# Nanobody substitutions against a Paenibacillus PRD domain-containing protein

Target sequence: MCIIDDTLAAIQAKITAEAHELQEVRRLLGELRGKAGRDGLDIGSQKELIIGIHLLAFIRRLAGGEYLPDISEEMFQEISPASAALSKELLSLCELPPGRELDRAEVFYLAVHFEAVRQQT

Starting nanobody (the binder), numbered sequentially along its chain: QVQLQESGGGLVQAGGSLRLSCAASGSDLILMGLGWYRQAPGKLRELVAAIFLEFLTFYADSVKGRFTISRDNAKNTVYLQMNSLKAEDTAVYYCNALVFDDPGAKKYWGQGTQVTVSS

This is the structural model for those sequences.
Amino acid sequence: MCIIDDTLAAIQAKITAEAHELQEVRRLLGELRGKAGRDGLDIGSQKELIIGIHLLAFIRRLAGGEYLPDISEEMFQEISPASAALSKELLSLCELPPGRELDRAEVFYLAVHFEAVRQQT
Amino acid sequence: QVQLQESGGGLVQAGGSLRLSCAASGSDLILMGLGWYRQAPGKLRELVAAIFLEFLTFYADSVKGRFTISRDNAKNTVYLQMNSLKAEDTAVYYCNALVFDDPGAKKYWGQGTQVTVSS
């Protein structure tokens, strides 16, 4: 059942987004489901919504030339390699503006959501 | 806007304990991270401990095993339990919040609470 469209509708209820932004979020969430499935990671609808909102904000940071606050190497090392890899793989699907590289902070803050999913017991 | 109110500082004997609290207030915001920094006279502000979302914690090496950060999500309050205090822990302790605000993020700081450890 479904239902990336349900997630997109839930995002739209919270944030006014342009059609092209939603199309990109839809694509990224589809990729997330595939990649998480291969890793045996069950995201769930509530976390998918939170991750979708994060991805929309990321798309907007790229368009506006904005960055998240930096994080230390020591902080980055505390996330699991699996979560960091999933984050980097997903974010690398986005076309970056000229001169922009995918920085450690972006990888880290998305990966924290994957760590939260892994903490489910 | 987010406001942070620290409490729990004071004078304590070496080897003693203190518990700092920081209450966050403001609009409904996504609190990505909450943490504690400290600054001793003549030194740079340094990270002491941070908690991301509800669980992922980080500690400065100098406080590992002695300090514990925790969060009460219902109250939007973060705590720093400080045990086995040393004179070198004397500093002003600042609460910090990292708030994601579409598309950006902003750090908010409390006004600080003094911790003084006497020998």

All structures and binding outcomes here are computed predictions, not measurements.

## Leu53→Ile

The binder's Leu53, in CDR2, rests against target Val112 and His113. Is any binding benefit predicted from Leu53→Ile?

Result: None; it is a predicted liability, and the parent sequence stays. Isoleucine touches the same residues, so the contacts do not explain the loss.

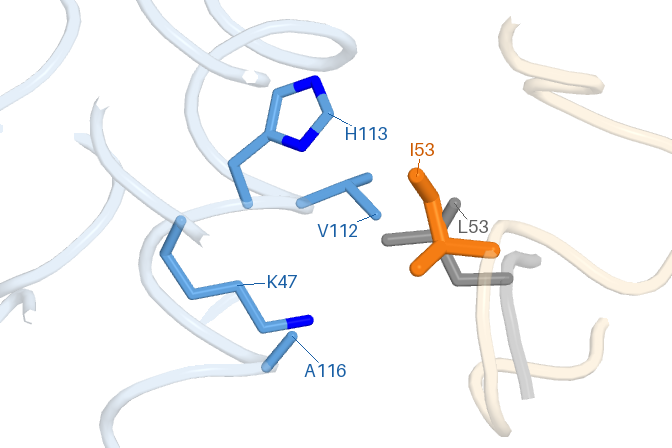
Leu53→Ile near target Val112 and His113, with the old side chain gray, the new one orange and target residues blue. These views use one predicted model apiece and draw its polar contacts as dashes; the description keeps to bonds found in a majority of the models.

## Glu54→Asp

The binder's Glu54, in CDR2, has no lasting contact with the target. Assume Glu54→Asp is introduced. Is binding predicted to drop?

Result: No, it is predicted to rise, and Asp54 joins the parent sequence. Aspartate makes no steady contact either, but neighboring Phe55 now reaches target Val112. The shorter side chain may help indirectly, by letting the loop settle.

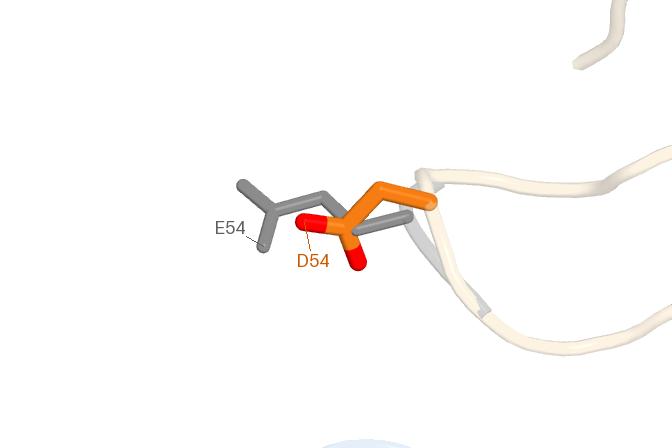
Glu54→Asp, with no target residue near enough to draw.

## Phe52→Met and Phe58→Leu

In CDR2, Phe52 lies against target Met75, Phe108 and Tyr109, and Phe58 against target Glu74, Met75 and Glu78. Is this pair predicted to be harmful or helpful?

Result: Very harmful, apparently, and it is dropped. Met52 keeps only Tyr109, Leu58 loses Glu74, and binder Asp61 sits near that like-charged glutamate. Losing aromatic surface probably hurts, though neither substitution can be blamed individually.

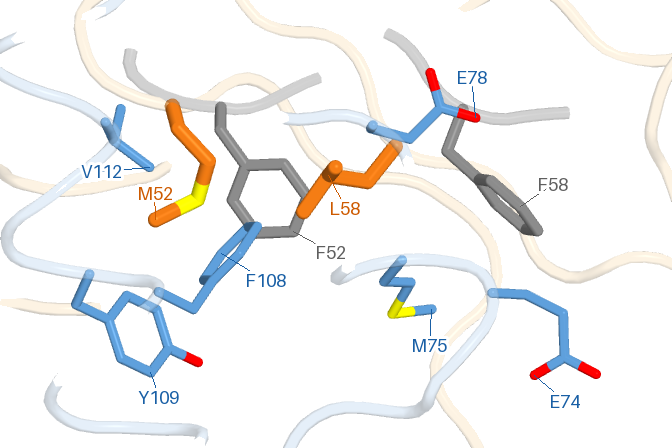
Phe52→Met and Phe58→Leu near target Met75, Glu78, Phe108 and Tyr109.

## Phe55→Asp and Leu56→Phe

The binder's Phe55 covers target Val112, Glu115, Ala116 and Gln119 along a helix, while Leu56 touches target Ile79 and Phe108. What is the predicted verdict on this pair: a help, a hindrance or neither?

Result: A major hindrance, so the parent sequence stands. The binder shifts, Asp55 finds no steady partner, and Phe56 takes over much of the old Phe55 site. Binder Asp54 gains a salt bridge to target Lys47, but Met32, Leu53 and Phe100 each lose packing, which seems to outweigh it.

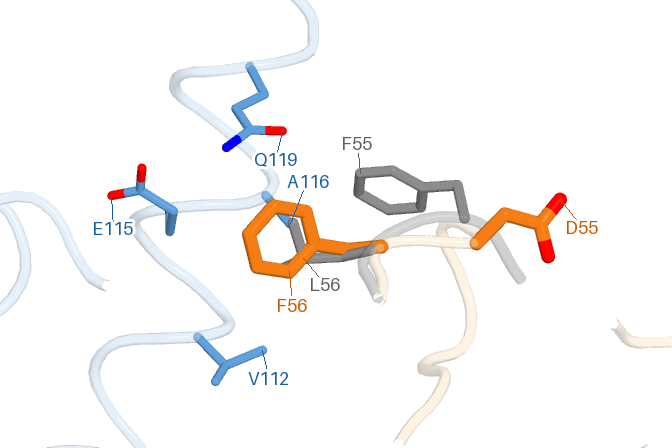
Phe55→Asp and Leu56→Phe, with the binders superimposed, near target Val112, Glu115, Ala116 and Gln119.

## Leu56→Gln and Pro103→Gly

The binder's Leu56 contacts target Ile79 and Phe108. Pro103, in CDR3, leans on target Arg60, and its backbone hydrogen-bonds to target Arg61. Is this mutant predicted to bind more tightly than the parent sequence?

Result: No; predicted binding is far weaker, and the mutant is discarded. It cannot be placed reliably on the target. A polar group at a hydrophobic site, a floppier CDR3, or both could be responsible.

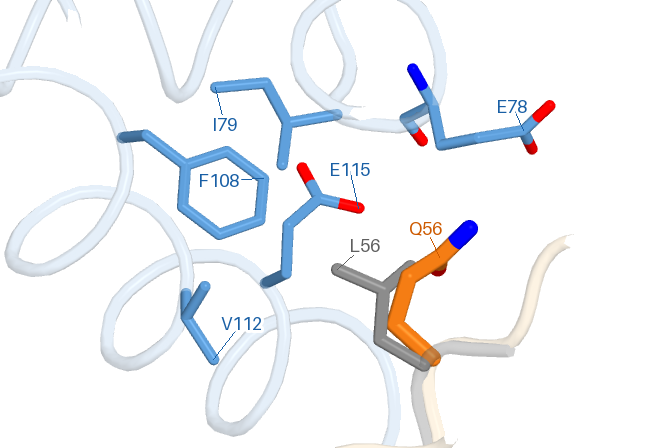
Leu56→Gln overlaid on the parent's pose, near target Ile79 and Phe108.

## Phe55→Asp

Here the binder's Phe55, which spans target Val112, Glu115, Ala116 and Gln119, changes alone. Does Phe55→Asp make the modelled binder stickier?

Result: No, much less sticky, and Phe55 stays. The binder docks differently, with Asp55 holding no steady contact, so this substitution is damaging even without Phe56. A small acid presumably cannot replace the ring's packing, and target Glu115 may repel it.

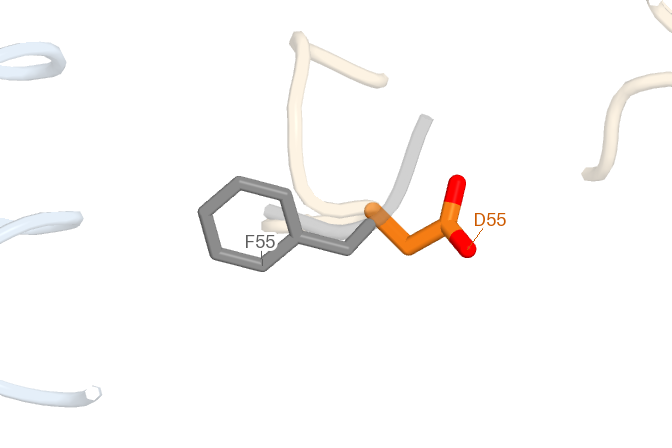
Phe55→Asp, with the binders superimposed and no target residue near enough to draw.

## Leu56→Tyr and Phe58→Tyr

The binder's Leu56 meets target Ile79 and Phe108, and Phe58 meets target Glu74, Met75 and Glu78. Is any binding benefit expected from two tyrosines?

Result: None; they are a serious predicted liability and are not kept. No trustworthy binding arrangement emerges. Extra bulk at 56 or a poorly accommodated hydroxyl might be the cause, but the two effects cannot be separated.

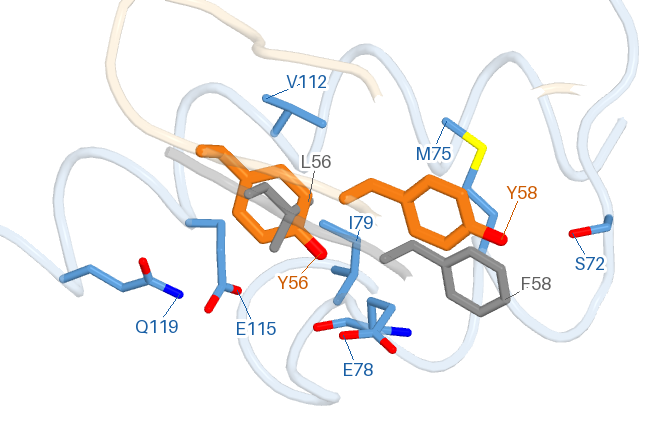
Leu56→Tyr and Phe58→Tyr near target Met75, Glu78 and Ile79.

## Phe55→Leu

Assume Phe55→Leu is introduced, putting an aliphatic side chain where the binder's ring covers target Val112, Glu115, Ala116 and Gln119. Is binding predicted to drop?

Result: Yes, sharply, so Phe55 remains. Leucine reaches only target Ala116 and Gln120, and CDR3 loses its hydrogen bond to target Arg61 and Ala105's contact with target Pro69. Hydrophobicity alone seems insufficient; the broad ring probably matters.

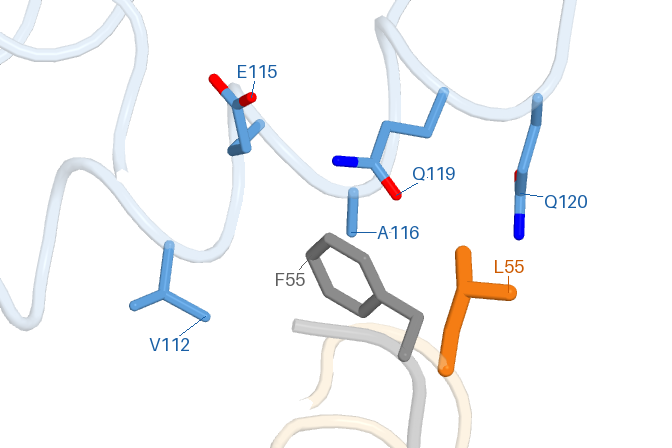
Phe55→Leu near target Val112, Glu115, Ala116, Gln119 and Gln120.

## Leu56→Phe

The binder's Leu56 sits against target Ile79 and Phe108. Is Leu56→Phe alone predicted to be harmful or helpful?

Result: Harmful, apparently, and leucine is retained. Phe56 adds target Glu78 to those contacts, and binder Lys64 forms a salt bridge with that glutamate. However, binder Phe55 loses target Val112, so the larger side chain may unsettle the loop's fit.

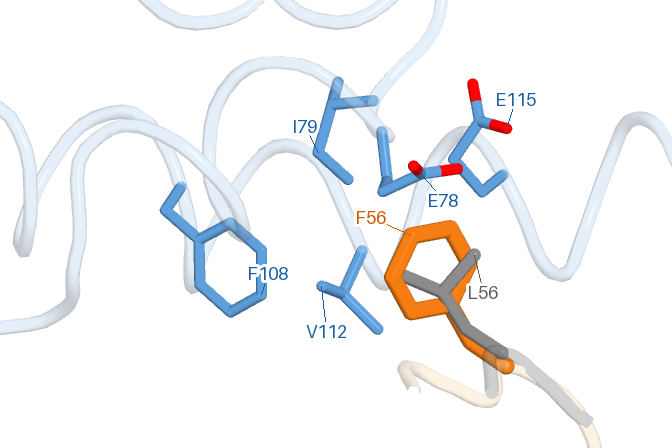
Leu56→Phe near target Glu78, Ile79 and Phe108.

## Pro103→Ser

The binder's Pro103 touches target Arg60 and makes a backbone hydrogen bond to target Arg61. Is Pro103→Ser a predicted help, a hindrance or neither?

Result: A help, and Ser103 enters the parent sequence. Serine preserves both interactions, while binder Asp102 gains contact with target Ile15. A small hydroxyl side chain plausibly suits these polar surroundings, and removing the proline ring may let CDR3 adjust.

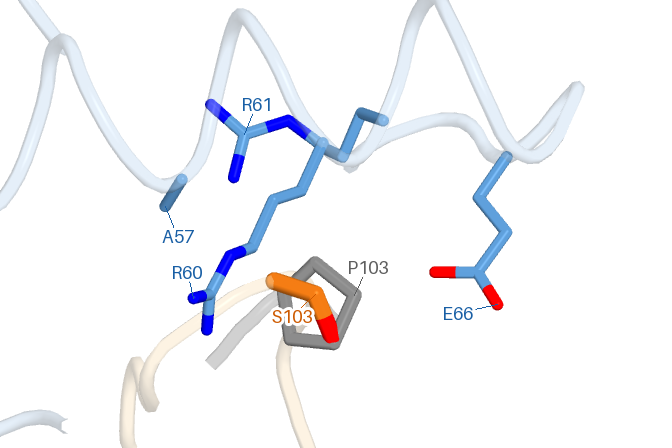
Pro103→Ser near target Arg60, Arg61 and Glu66.

## Met32→Ile

The binder's Met32, in CDR1, lies against target Tyr109 and Val112. Is the Met32→Ile mutant predicted to bind more tightly than the parent sequence?

Result: No; predicted binding is much weaker, and Met32 stays. Isoleucine only grazes target Tyr109 and His113. Despite new contacts from binder Ile30 and Asp102, Phe55, Leu56 and Phe100 each lose a partner. Methionine's long, flexible chain probably reaches where a shorter, branched one cannot.

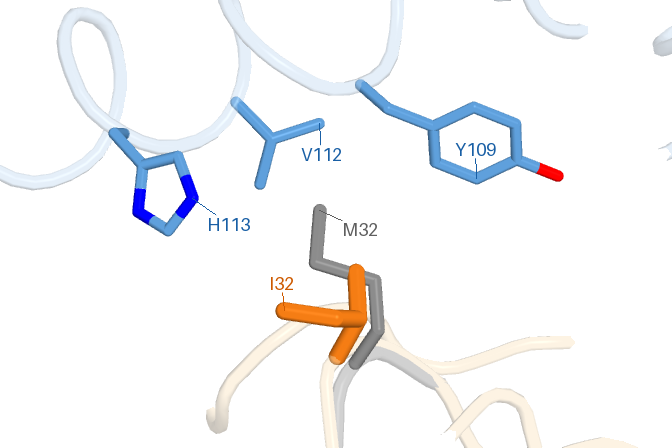
Met32→Ile near target Tyr109, Val112 and His113.

## Phe100→His

The binder's Phe100, in CDR3, nestles among target His54, Leu68 and Tyr109. Does Phe100→His make the modelled binder stickier?

Result: No, far less sticky, and it is rejected. Histidine touches and hydrogen-bonds to target His54 but gives up Leu68 and Tyr109, and binder Ser103 loses both target arginines. The hydrogen bond seems a poor trade for nonpolar packing.

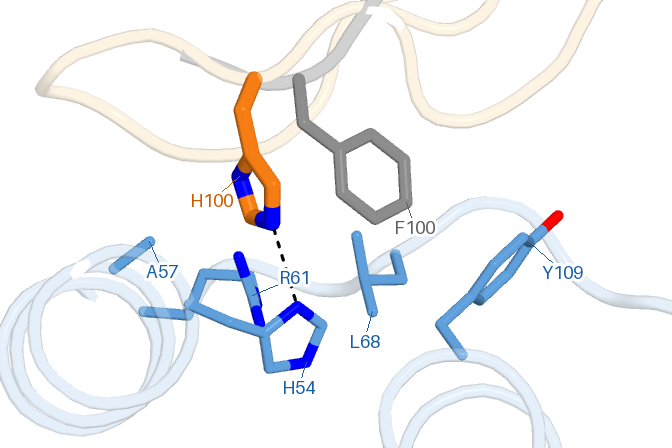
Phe100→His near target His54, Leu68 and Tyr109.

## Phe55→Gly

Glycine removes the binder side chain that covers target Val112, Glu115, Ala116 and Gln119. Is any binding benefit predicted from Phe55→Gly?

Result: None; it is a large predicted liability, and the parent sequence is unchanged. Gly55 has no stable contact, and the binder adopts another pose. Together with the aspartate and leucine mutants, this suggests the ring anchors CDR2.

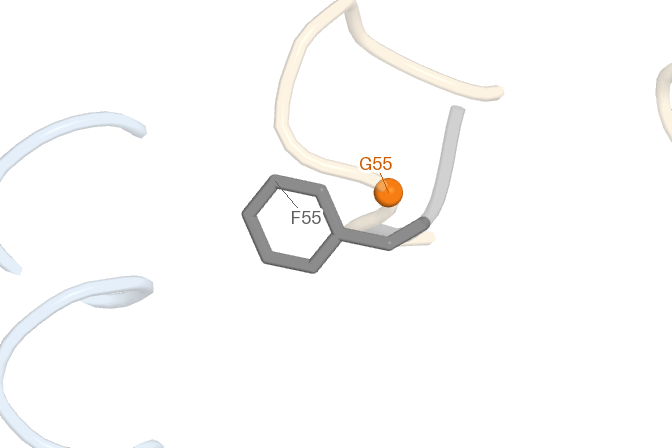
Phe55→Gly, with the binders superimposed and no target residue near enough to draw.

## Phe100→Tyr

Assume Phe100→Tyr is introduced, adding a hydroxyl to the binder ring that contacts target His54, Leu68 and Tyr109. Is binding predicted to drop?

Result: Yes, steeply, so Phe100 is kept. Tyrosine lies against target Ile53, His54 and Ala57 and hydrogen-bonds to target His54 and His113, but leaves Leu68 and Tyr109. As with histidine, a polar ring appears to find new partners at the expense of better packing.

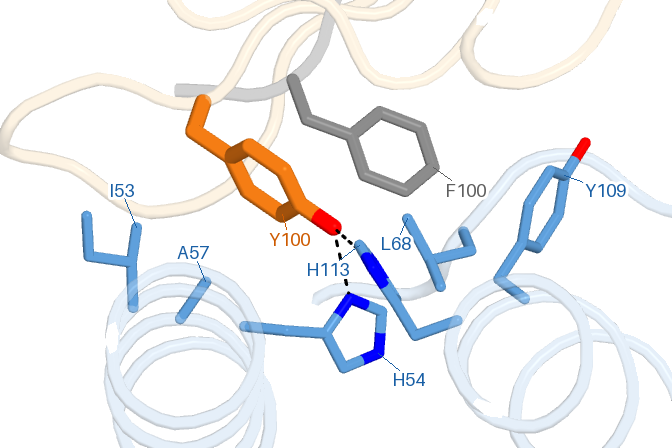
Phe100→Tyr near target Ile53, His54, Ala57, Leu68, Tyr109 and His113.

## Ile30→Phe and Phe58→Trp

The binder's Ile30, in CDR1, just brushes target Ile53, while Phe58 now rests on target Glu74 and Met75. Is this pair predicted to be harmful or helpful?

Result: Helpful, apparently, and both substitutions join the parent sequence. Phe30 settles against target Ile50 and His113, and Trp58 against target Met75 and Glu78. The larger rings probably cover more target surface, though either could supply most of the gain.

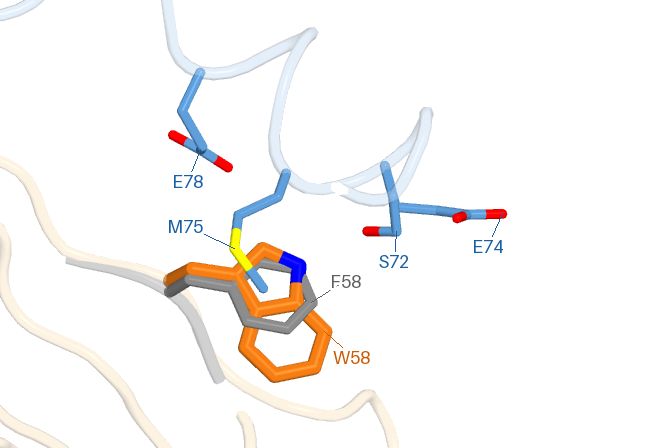
Phe58→Trp near target Glu74, Met75 and Glu78.

## Leu56→Phe

In the updated parent sequence, Leu56 touches target Glu78, Ile79 and Phe108. What is the predicted verdict on Leu56→Phe here: a help, a hindrance or neither?

Result: A hindrance, and leucine stays. Phenylalanine keeps all three partners and adds target Glu115, so lost contacts cannot explain the outcome. Touching more residues need not mean fitting better.

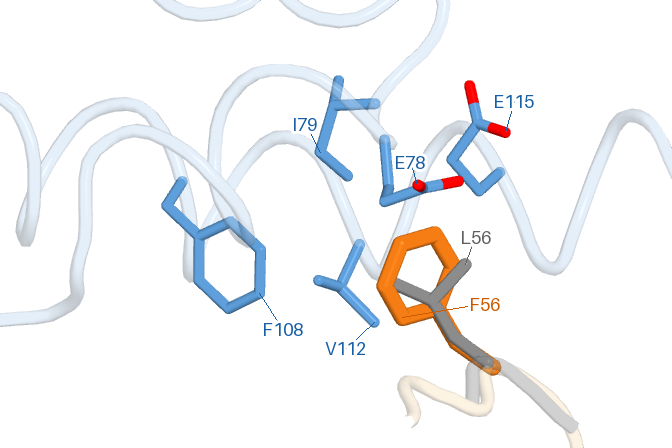
Leu56→Phe near target Glu78, Ile79, Phe108 and Glu115.

## Phe100→Pro

Proline replaces the binder ring held among target His54, Leu68 and Tyr109. Is the Phe100→Pro mutant predicted to bind more tightly than the parent sequence?

Result: No; predicted binding is weaker, and it is set aside. Pro100 makes no persistent contact, binder Met32 loses target Val112, and binder Ala105 loses target Pro69. As with histidine and tyrosine, lost packing on Leu68 and Tyr109 is a likely cost.

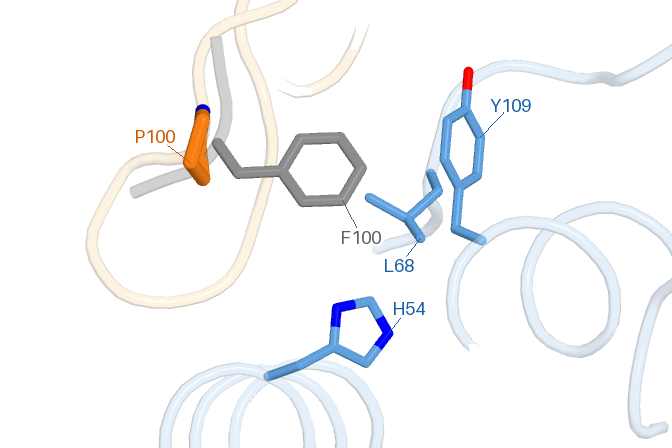
Phe100→Pro near target His54, Leu68 and Tyr109.

## Leu34→Val and Leu53→Gly

The binder's Leu34, in CDR1, has no regular target contact, whereas Leu53 rests on target Val112 and His113. Does this pair make the modelled binder stickier?

Result: No, much less sticky, and both leucines remain. Val34 still lacks a partner, and Gly53 scarcely reaches Val112. Binder Phe55 loses Val112, and Phe100 loses target Leu68 and Tyr109. The missing side chain at 53 is a plausible cause, but Val34 could also disturb the binder's own packing.

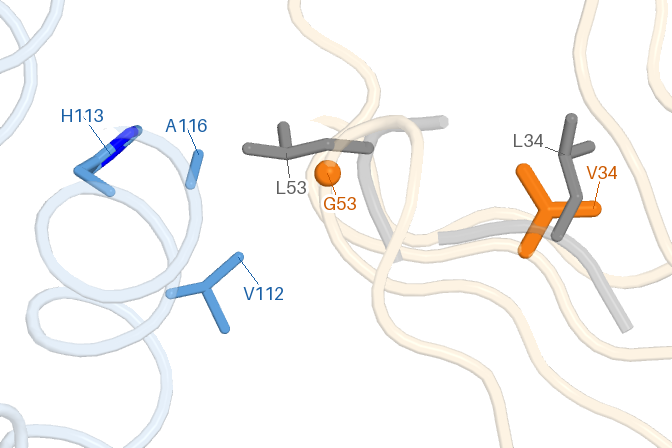
Leu34→Val and Leu53→Gly, with target Val112, His113 and Ala116.

## Leu56→Phe and Trp58→Phe

The binder's Leu56 contacts target Glu78, Ile79 and Phe108, and Trp58 contacts target Met75 and Glu78. Is any binding benefit predicted from phenylalanine at both?

Result: None; the pair is a predicted liability and is dropped. Both positions keep their partners and Phe58 adds target Glu74, but binder Phe55 loses target Val112. Phe56 alone is already unfavorable, and a smaller ring at 58 does not rescue it.

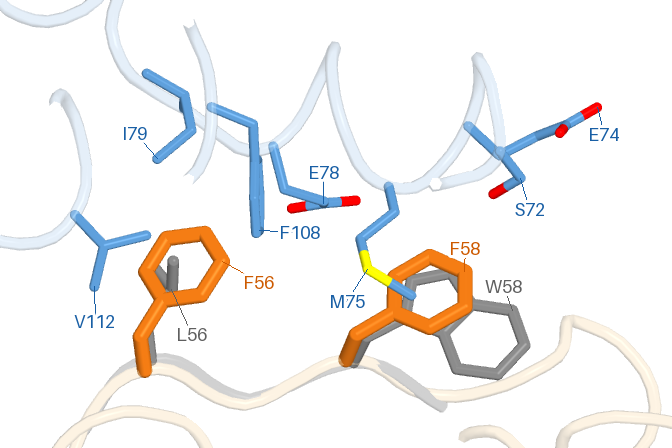
Leu56→Phe and Trp58→Phe near target Glu74, Met75, Glu78, Ile79 and Phe108.

## What this target wants from a binder

The best design carries Ile30→Phe, Glu54→Asp, Phe58→Trp and Pro103→Ser. It is predicted to bind far better than the starting nanobody, with a confidently modelled interface.

Final sequence: QVQLQESGGGLVQAGGSLRLSCAASGSDLFLMGLGWYRQAPGKLRELVAAIFLDFLTWYADSVKGRFTISRDNAKNTVYLQMNSLKAEDTAVYYCNALVFDDSGAKKYWGQGTQVTVSS

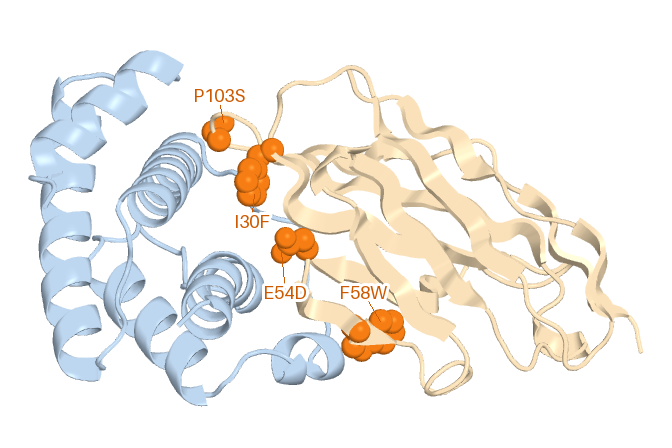
The final complex, with the target pale blue, the binder pale orange and side chains that differ from the start as orange spheres.

The predictions favor close hydrophobic packing along the target helix running from Phe108 to Gln119. On the binder, that means phenylalanine at 52 and 55, flexible methionine at 32, and leucine at 53 and 56. They also favor a nonpolar ring at 100, where phenylalanine bridges target His54, Leu68 and Tyr109. Phe30 and Trp58, favored as a pair, extend the aromatic cover to target Ile50 and His113 and to target Met75 and Glu78.

Around target Arg60, the favored side chains are small and polar. Binder Asp102 forms a salt bridge with it, while Ser103 hydrogen-bonds to target Arg61 through its backbone and, in the final model, to target Glu66. Binder Leu98, Ala105 and Lys107 rest on target Pro69, and aspartate is preferred to glutamate at binder position 54 despite making no steady contact.

The predictions argue against smaller or acidic side chains at 55, polar rings or proline at 100, isoleucine at 32 or 53, and phenylalanine at 56. Above all, they discourage gaining a hydrogen bond or salt bridge at the price of established hydrophobic packing.